The target is a DUF1491 family protein from Alphaproteobacteria: MSVSSEIIVKAFIKTMNKLFLDAYLVKKGDNKSGEIFLKVSNLLGYAMLYSYRKSNINNPWEIYGSASWQTDTDINKKLDKITSIDSDAWIIELEDKSGKFSSFKEES

The starting binder is a nanobody: EVQLVESGGGLVQPGGSLTLSCAASGFTFSDYHMAWYRQAPGKKRELVAGIVGGGFIIYMDSVKGRFTISRDNAKNSVYLQMNSLRAEDTAVYYCAAIPALSISDDDDDEYWGQGTLVTVSS

The two are predicted to dock like this:
Amino acid sequence: MSVSSEIIVKAFIKTMNKLFLDAYLVKKGDNKSGEIFLKVSNLLGYAMLYSYRKSNINNPWEIYGSASWQTDTDINKKLDKITSIDSDAWIIELEDKSGKFSSFKEES
Amino acid sequence: EVQLVESGGGLVQPGGSLTLSCAASGFTFSDYHMAWYRQAPGKKRELVAGIVGGGFIIYMDSVKGRFTISRDNAKNSVYLQMNSLRAEDTAVYYCAAIPALSISDDDDDEYWGQGTLVTVSS
């Protein structure tokens, strides 16, 4: 099924906010087919980076780059590089202060 | 017609257990995230637990370790196992279905059940 990137991004943000997780759009990309990147911050100076895989409807967020937590600075440098190469990319941030999202990803 | 029907509420003593069930019909169940909310008299509705695509599960902090959410897509049902119940868990509990692929900015695309009352009293 080919679902537009805009629908995926907006639905993710709405769902997270309904579940009282702060998620927001950092950069708008191409509505139909822009690549989607998710920064998950622990609000302690570290973050993980994920990319969305449309073919994996059950667990679509795959680690992008390092499997280890990296500093906010290093993740932001990666995001700057991604958007400089691909202006159509979407960037979302999830503030995962309690670790609910990251605990799920580590256990799956 | 879309329906979400909660059941399993009742009166229980502190420390007791209840299992809430929510049976869904009228929509493609697997396209929806499922959640339990509750509302005590005079208070705002609050999230209790949610089960999101890929098995991502969220609990409010006060119920973590005591409550378990699960879903059975074959039975179009979602469950909330409530253990170690406390007086502050007294509320009407609502099942909600949140569309996984919705861009609406308001809440009119969610489905809600009518609620089931849980009373925890000695």

Residues are numbered sequentially along each chain, not by an antibody scheme. All structures and effects here come from a model's prediction of the interface, not from measurement.

In the starting design, CDR2 lays F56 and I58 on a largely hydrophobic patch that includes target M16, L19, L21, F101 and F104. CDR3 rests against target V3, I7 and K10, and its acidic residues pair with target K14 and K18. From the framework, L47 touches target L19 and F20, and D61 forms a salt bridge with target K100. Each round mutates the parent, the best design so far, which changes only where stated.

## Round 1: position 103

The mutation is I to V at position 103, a CDR3 residue touching target I7 and K10. By the model, binding is about as likely as before. Valine keeps target I7 and loses K10, so the extra carbon seems dispensable.

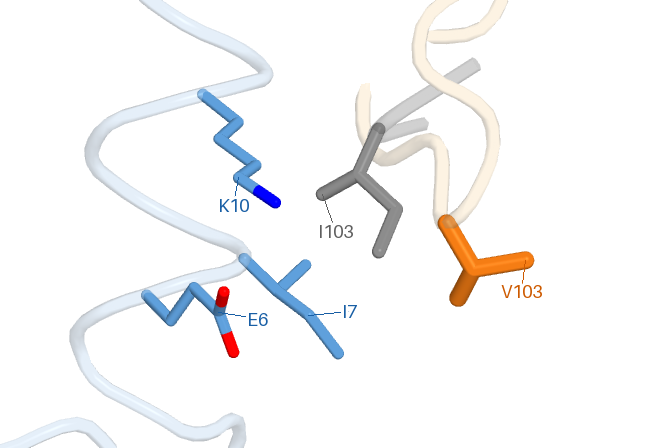
I to V at position 103 beside target E6, I7 and K10, with the old side chain gray, the new orange and the target blue. Throughout, dashed lines are the polar contacts of just the one model drawn; a bond that most other predictions lack is treated as absent in the text.

## Round 2: position 55

In CDR2, G to S at position 55 replaces a residue that grazes target F104. The model finds this design more likely to bind, and it becomes the parent. Serine only brushes target N58 and F104, and binder F56 loses target L21. The contacts do not explain the gain; a less flexible loop might.

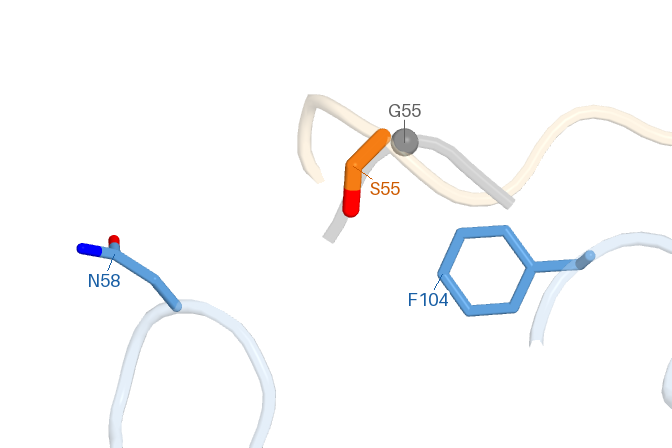
G to S at position 55, with target N58 and F104.

## Round 3: positions 56 and 110

F to Y at position 56 comes with E to Y at position 110. The phenylalanine lies against target M16, F101 and F104, and the glutamate pairs with target K18. Predicted binding is less likely, and no reliable pose emerges. A buried hydroxyl or a lost charge pair could be responsible.

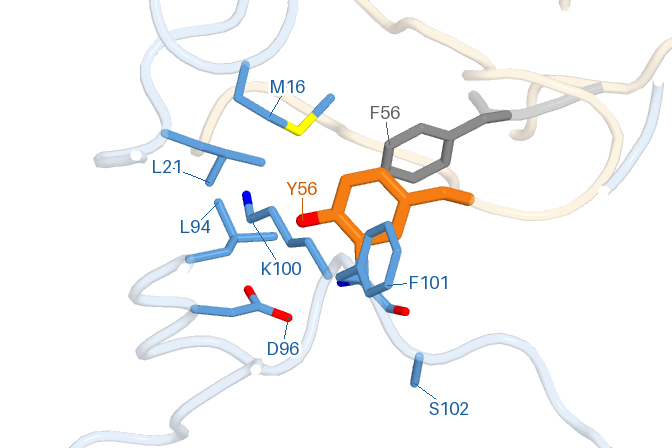
F to Y at position 56, with target M16, L21 and F101.

## Round 4: position 106

D to N at position 106 neutralizes a CDR3 residue that skims target K14. The modelled chance of binding holds steady. Asparagine hydrogen-bonds to that lysine through its backbone, which needs no side-chain charge.

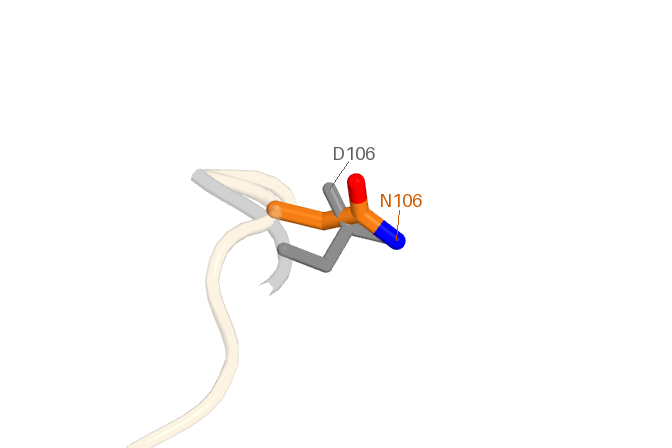
D to N at position 106, with no target residue close enough to draw.

## Round 5: positions 103 and 106

I to V at position 103, against target I7, joins D to S at position 106, near target K14. The model sees little difference. Valine keeps its contact and serine's backbone bonds to the lysine, suggesting neither original side chain is essential.

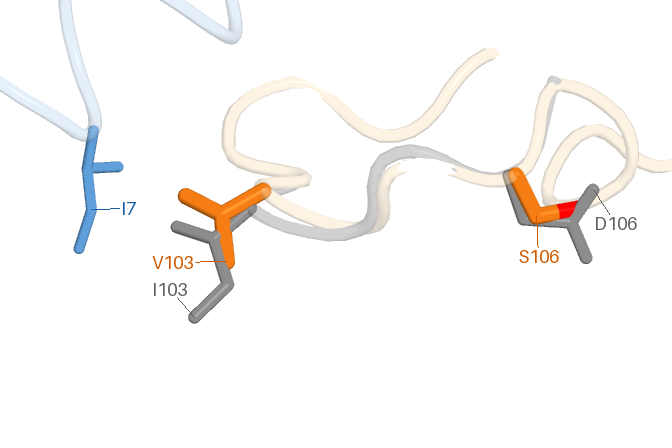
I to V at position 103 and D to S at position 106, with target I7.

## Round 6: position 104

S to G at position 104 trims a CDR3 residue in light contact with target K14. Binding is predicted to be about equally likely. Glycine's backbone bonds to that lysine, so the hydroxyl appears unnecessary. Binder D109 gains a salt bridge to target K18, while binder L101 loses target V3.

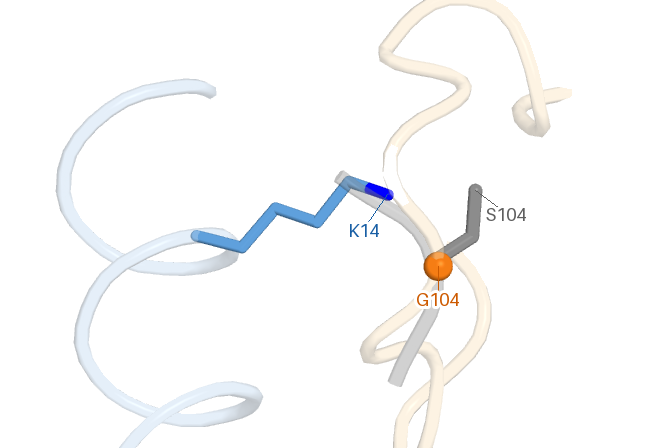
S to G at position 104, with target K14.

## Round 7: position 35

A to L at position 35 enlarges a CDR1 residue that just reaches target L19. The result is less likely to bind, by the model. Leucine does pack against target L19, and binder D107 pairs with target K18. These gains leave the loss unexplained, though crowding is possible.

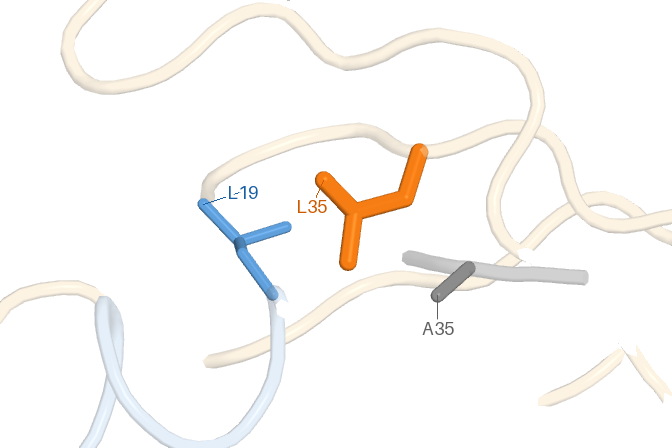
A to L at position 35, with target L19.

## Round 8: positions 98 and 100

CDR3 takes I to Q at position 98, against target K18, and A to F at position 100, grazing target A11. The predicted likelihood of binding falls. Glutamine keeps the lysine contact, while phenylalanine only brushes target A11 and T15. Despite new polar contacts elsewhere, a poorly buried ring or a more polar position 98 may be costly.

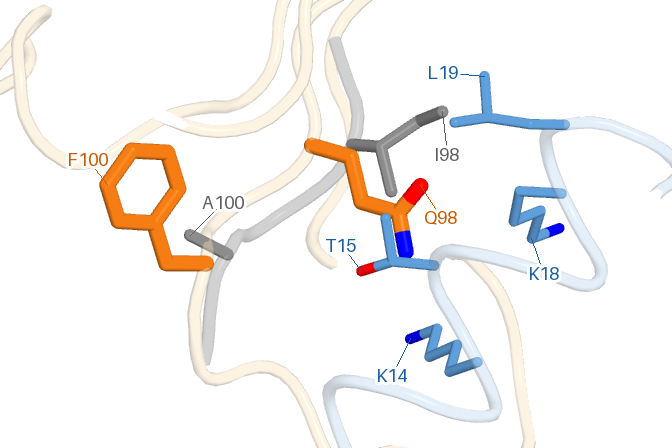
I to Q at position 98 and A to F at position 100, with target K14, T15, K18 and L19.

## Round 9: positions 58 and 109

I to Q at position 58 accompanies D to W at position 109. The isoleucine rests on target L19 and K100, and the aspartate pairs with target K14. The model rates binding less likely and cannot place the binder with confidence. Lost hydrophobic packing and lost charge are both plausible causes.

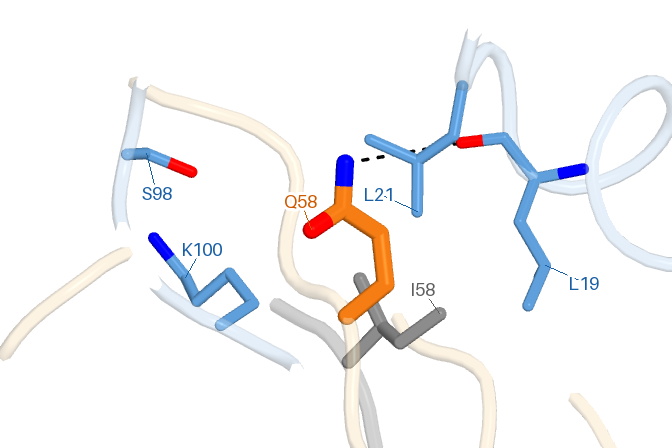
I to Q at position 58, with target L19, L21 and K100.

## Round 10: positions 55 and 107

The mutations are S to V at position 55, near target N58 and F104, and D to Q at position 107, near target K14 and K18. Predicted binding is essentially unchanged. Valine packs more closely on the same neighbors, and glutamine's backbone bonds to target K18. Position 55 apparently needs no hydroxyl in this parent.

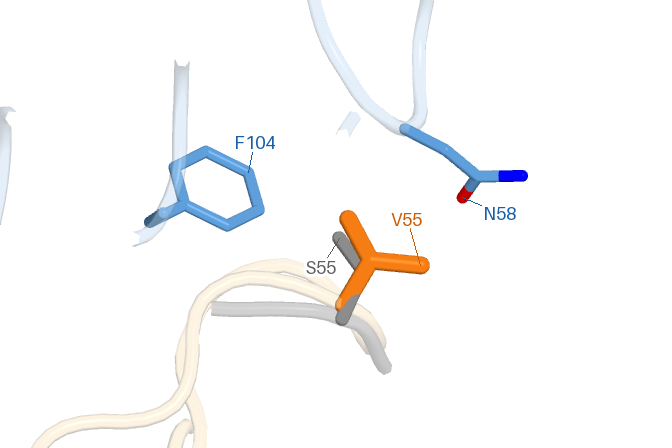
S to V at position 55, with target N58 and F104.

## Round 11: positions 101 and 102

L to Y at position 101 is paired with S to Y at position 102. The leucine touches target V3 and I7, and the serine hydrogen-bonds to target K14. By the model, this variant is less likely to bind. Binder Y101 merely grazes target A11 and I57, while binder Y102 lies on target A11 and K14. The new packing probably fails to replace what is lost.

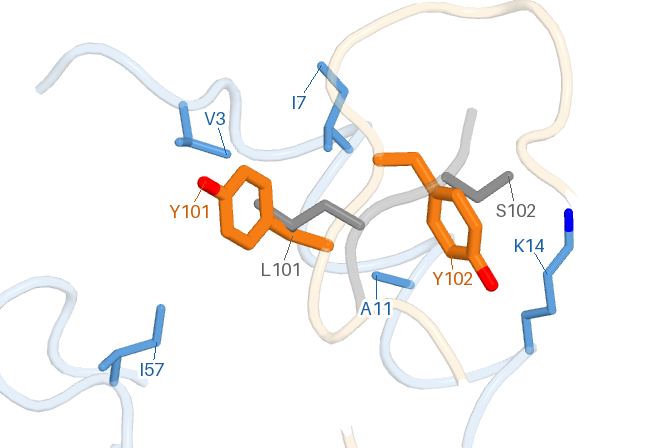
L to Y at position 101 and S to Y at position 102, with target V3, I7, A11 and K14.

## Round 12: positions 33 and 53

This round combines H to N at position 33, against target T15, with G to Y at position 53, which has no stable contact. The design is more likely to bind, by the model, and becomes the parent.

Asparagine hardly reaches target T15, but tyrosine hydrogen-bonds to it and packs against target F12, T15 and W61. Binder I57 gains a backbone bond with target S102. The ring plausibly fills vacant space, though the two mutations are not tested separately.

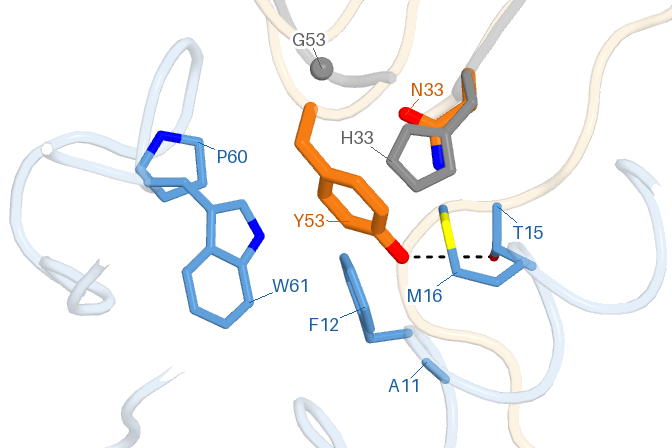
G to Y at position 53 and H to N at position 33, with the old binder laid onto the new pose beside target F12, T15 and W61.

## Round 13: positions 53 and 56

Y to W at position 53 comes with F to I at position 56. The tyrosine holds target F12, T15 and W61, and the phenylalanine now sits among target L38, Y50, W61, F101 and S103. Binding becomes far less likely in the model.

Tryptophan packs without bonding to target T15, and isoleucine reaches only target F101 and F104. Hydrogen bonds to target N59 and S102 also vanish, suggesting that CDR2 as a whole sits less well.

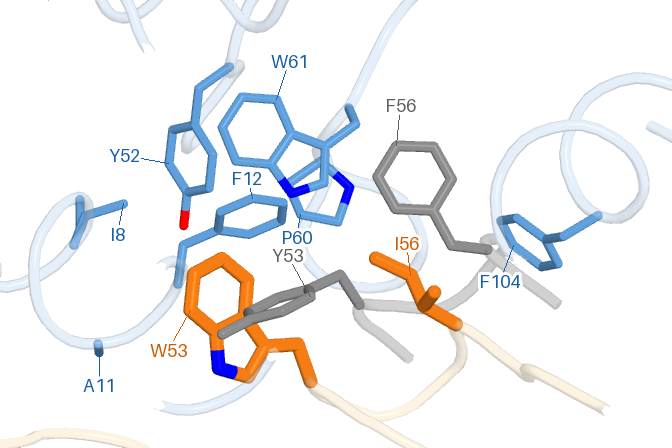
Y to W at position 53 and F to I at position 56, with target F12, P60, W61 and F104.

## Round 14: positions 53 and 101

Y to L at position 53, against target F12, T15 and W61, joins L to Y at position 101, against target V3 and I8. The predicted chance of binding drops sharply. Binder L53 touches target A11, F12 and T15 but loses target W61 and the hydrogen bond. Binder Y101 trades its packing for a bond to target Y52. Either loss could matter.

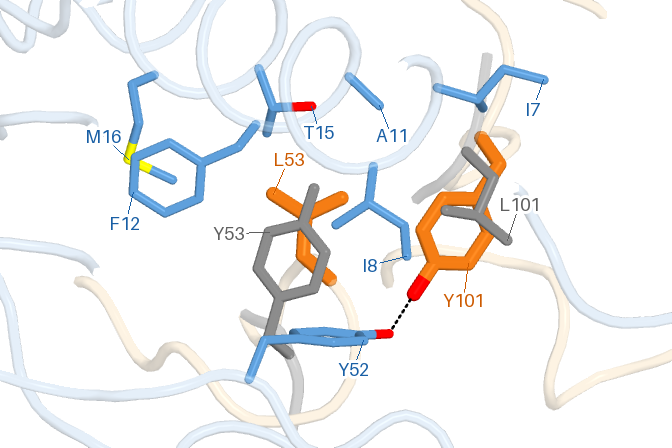
Y to L at position 53 and L to Y at position 101, with target I8, F12, T15 and Y52.

## Round 15: position 103

I to V at position 103 returns, with the isoleucine now touching target I7, K10 and A11. The model finds binding about as likely as for the parent. Only target I7 stays in contact, so the other two seem to contribute little here.

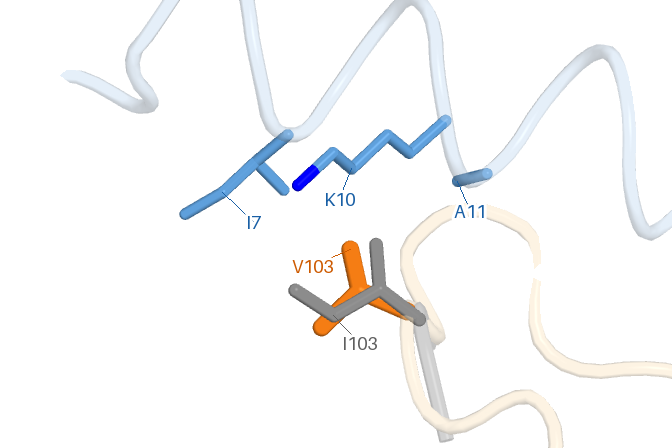
I to V at position 103, with target I7, K10 and A11.

## Round 16: positions 53 and 101

Y to W at position 53, on target F12, T15 and W61, accompanies L to I at position 101, on target V3 and I8. This design is computed to be less likely to bind. Tryptophan adds target M16 and P60 but lacks the bond to target T15, and isoleucine keeps only target V3. Binder F56 loses target Y50 and S103, perhaps displaced by the larger ring.

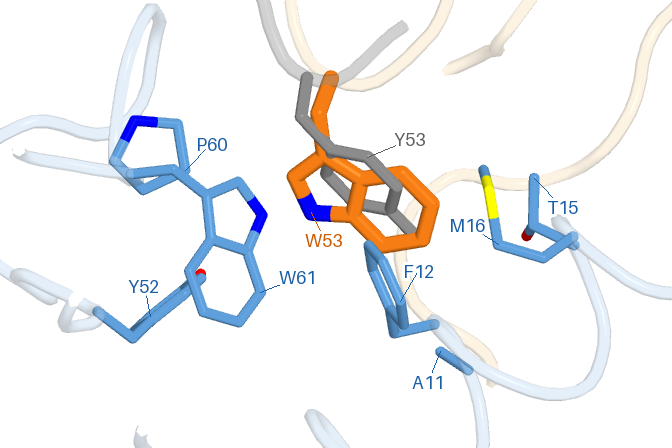
Y to W at position 53, with target F12, T15, M16, P60 and W61.

## Round 17: positions 55 and 110

S to T at position 55 alters a residue hydrogen-bonded to target N59, and E to D at position 110 shortens one paired with target K18. The modelled likelihood of binding stays level. Both interactions survive, and threonine adds a bond to the backbone of target W61. Conserved chemistry probably explains the tolerance.

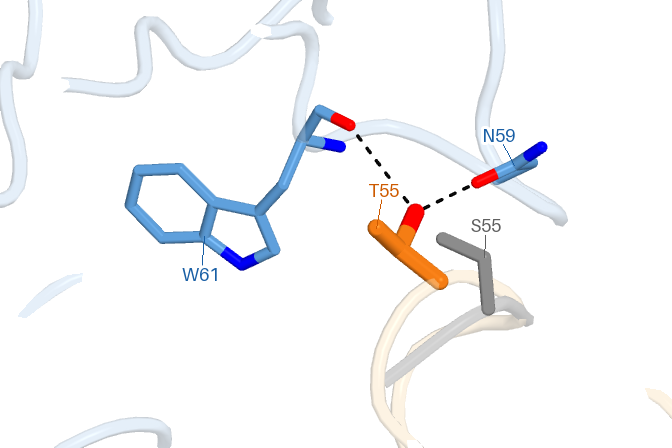
S to T at position 55, with target N59 and W61.

## Round 18: position 55

S to G at position 55 removes the side chain bonded to target N59. By the model, binding is less likely. Glycine only skims target N58 and F104, and binder Y53 loses target T15 and W61. With round 2, this suggests that a side chain here steadies the loop.

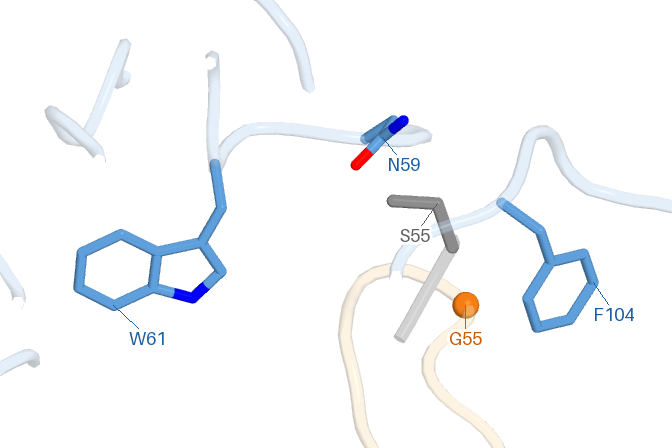
S to G at position 55, with target N59, W61 and F104.

## Round 19: positions 59 and 110

Y to D at position 59, whose backbone bonds to that of target K100, comes with E to D at position 110, paired with target K18. The model finds this design far more likely to bind, and both mutations are kept.

Both interactions persist. Binder V52 and Y53 gain target M16 and binder F56 gains target F12, while binder Y37 and I58 lose contacts. Round 17 hints that position 59 matters more, perhaps by placing negative charge near target K100, but no variant isolates it.

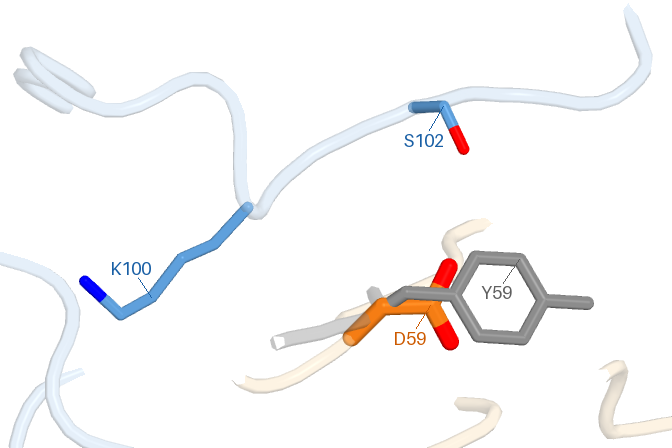
Y to D at position 59, with target K100 and S102.

## The resulting design

Round 19 gives the best design: EVQLVESGGGLVQPGGSLTLSCAASGFTFSDYNMAWYRQAPGKKRELVAGIVYGSFIIDMDSVKGRFTISRDNAKNSVYLQMNSLRAEDTAVYYCAAIPALSISDDDDDDYWGQGTLVTVSS

It carries N33, Y53, S55, D59 and D110. By the model, it is far more likely to bind than the start, and its interface is confidently predicted.

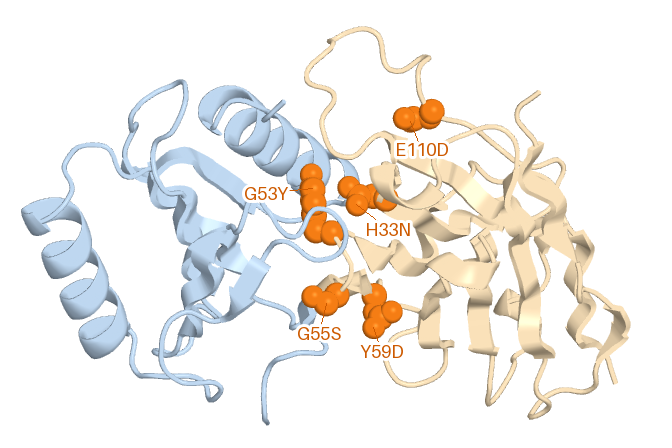
The final complex, with the target pale blue, the binder pale orange and the changed side chains as orange spheres.

## What the target wants

The predictions favor an interface centered on CDR2. Binder Y53 supplies a ring against target F12 and W61 and a hydrogen bond to target T15, while binder F56 and I58 cover hydrophobic surface. Position 55 suits a small side chain such as serine or threonine. The backbone at binder positions 55, 57 and 59 pairs with target F104, S102 and K100, with aspartate at 59 in the best design.

In CDR3, the favored designs keep I98 and L101 for packing and an acid at 110 for target K18, while binder positions 103, 104, 106 and 107 tolerate the changes tried. The predictions argue against glycine at 55 and leucine at 35. Replacing binder Y53, F56, I58, I98 or L101 also looks risky, though that evidence comes only from paired mutations.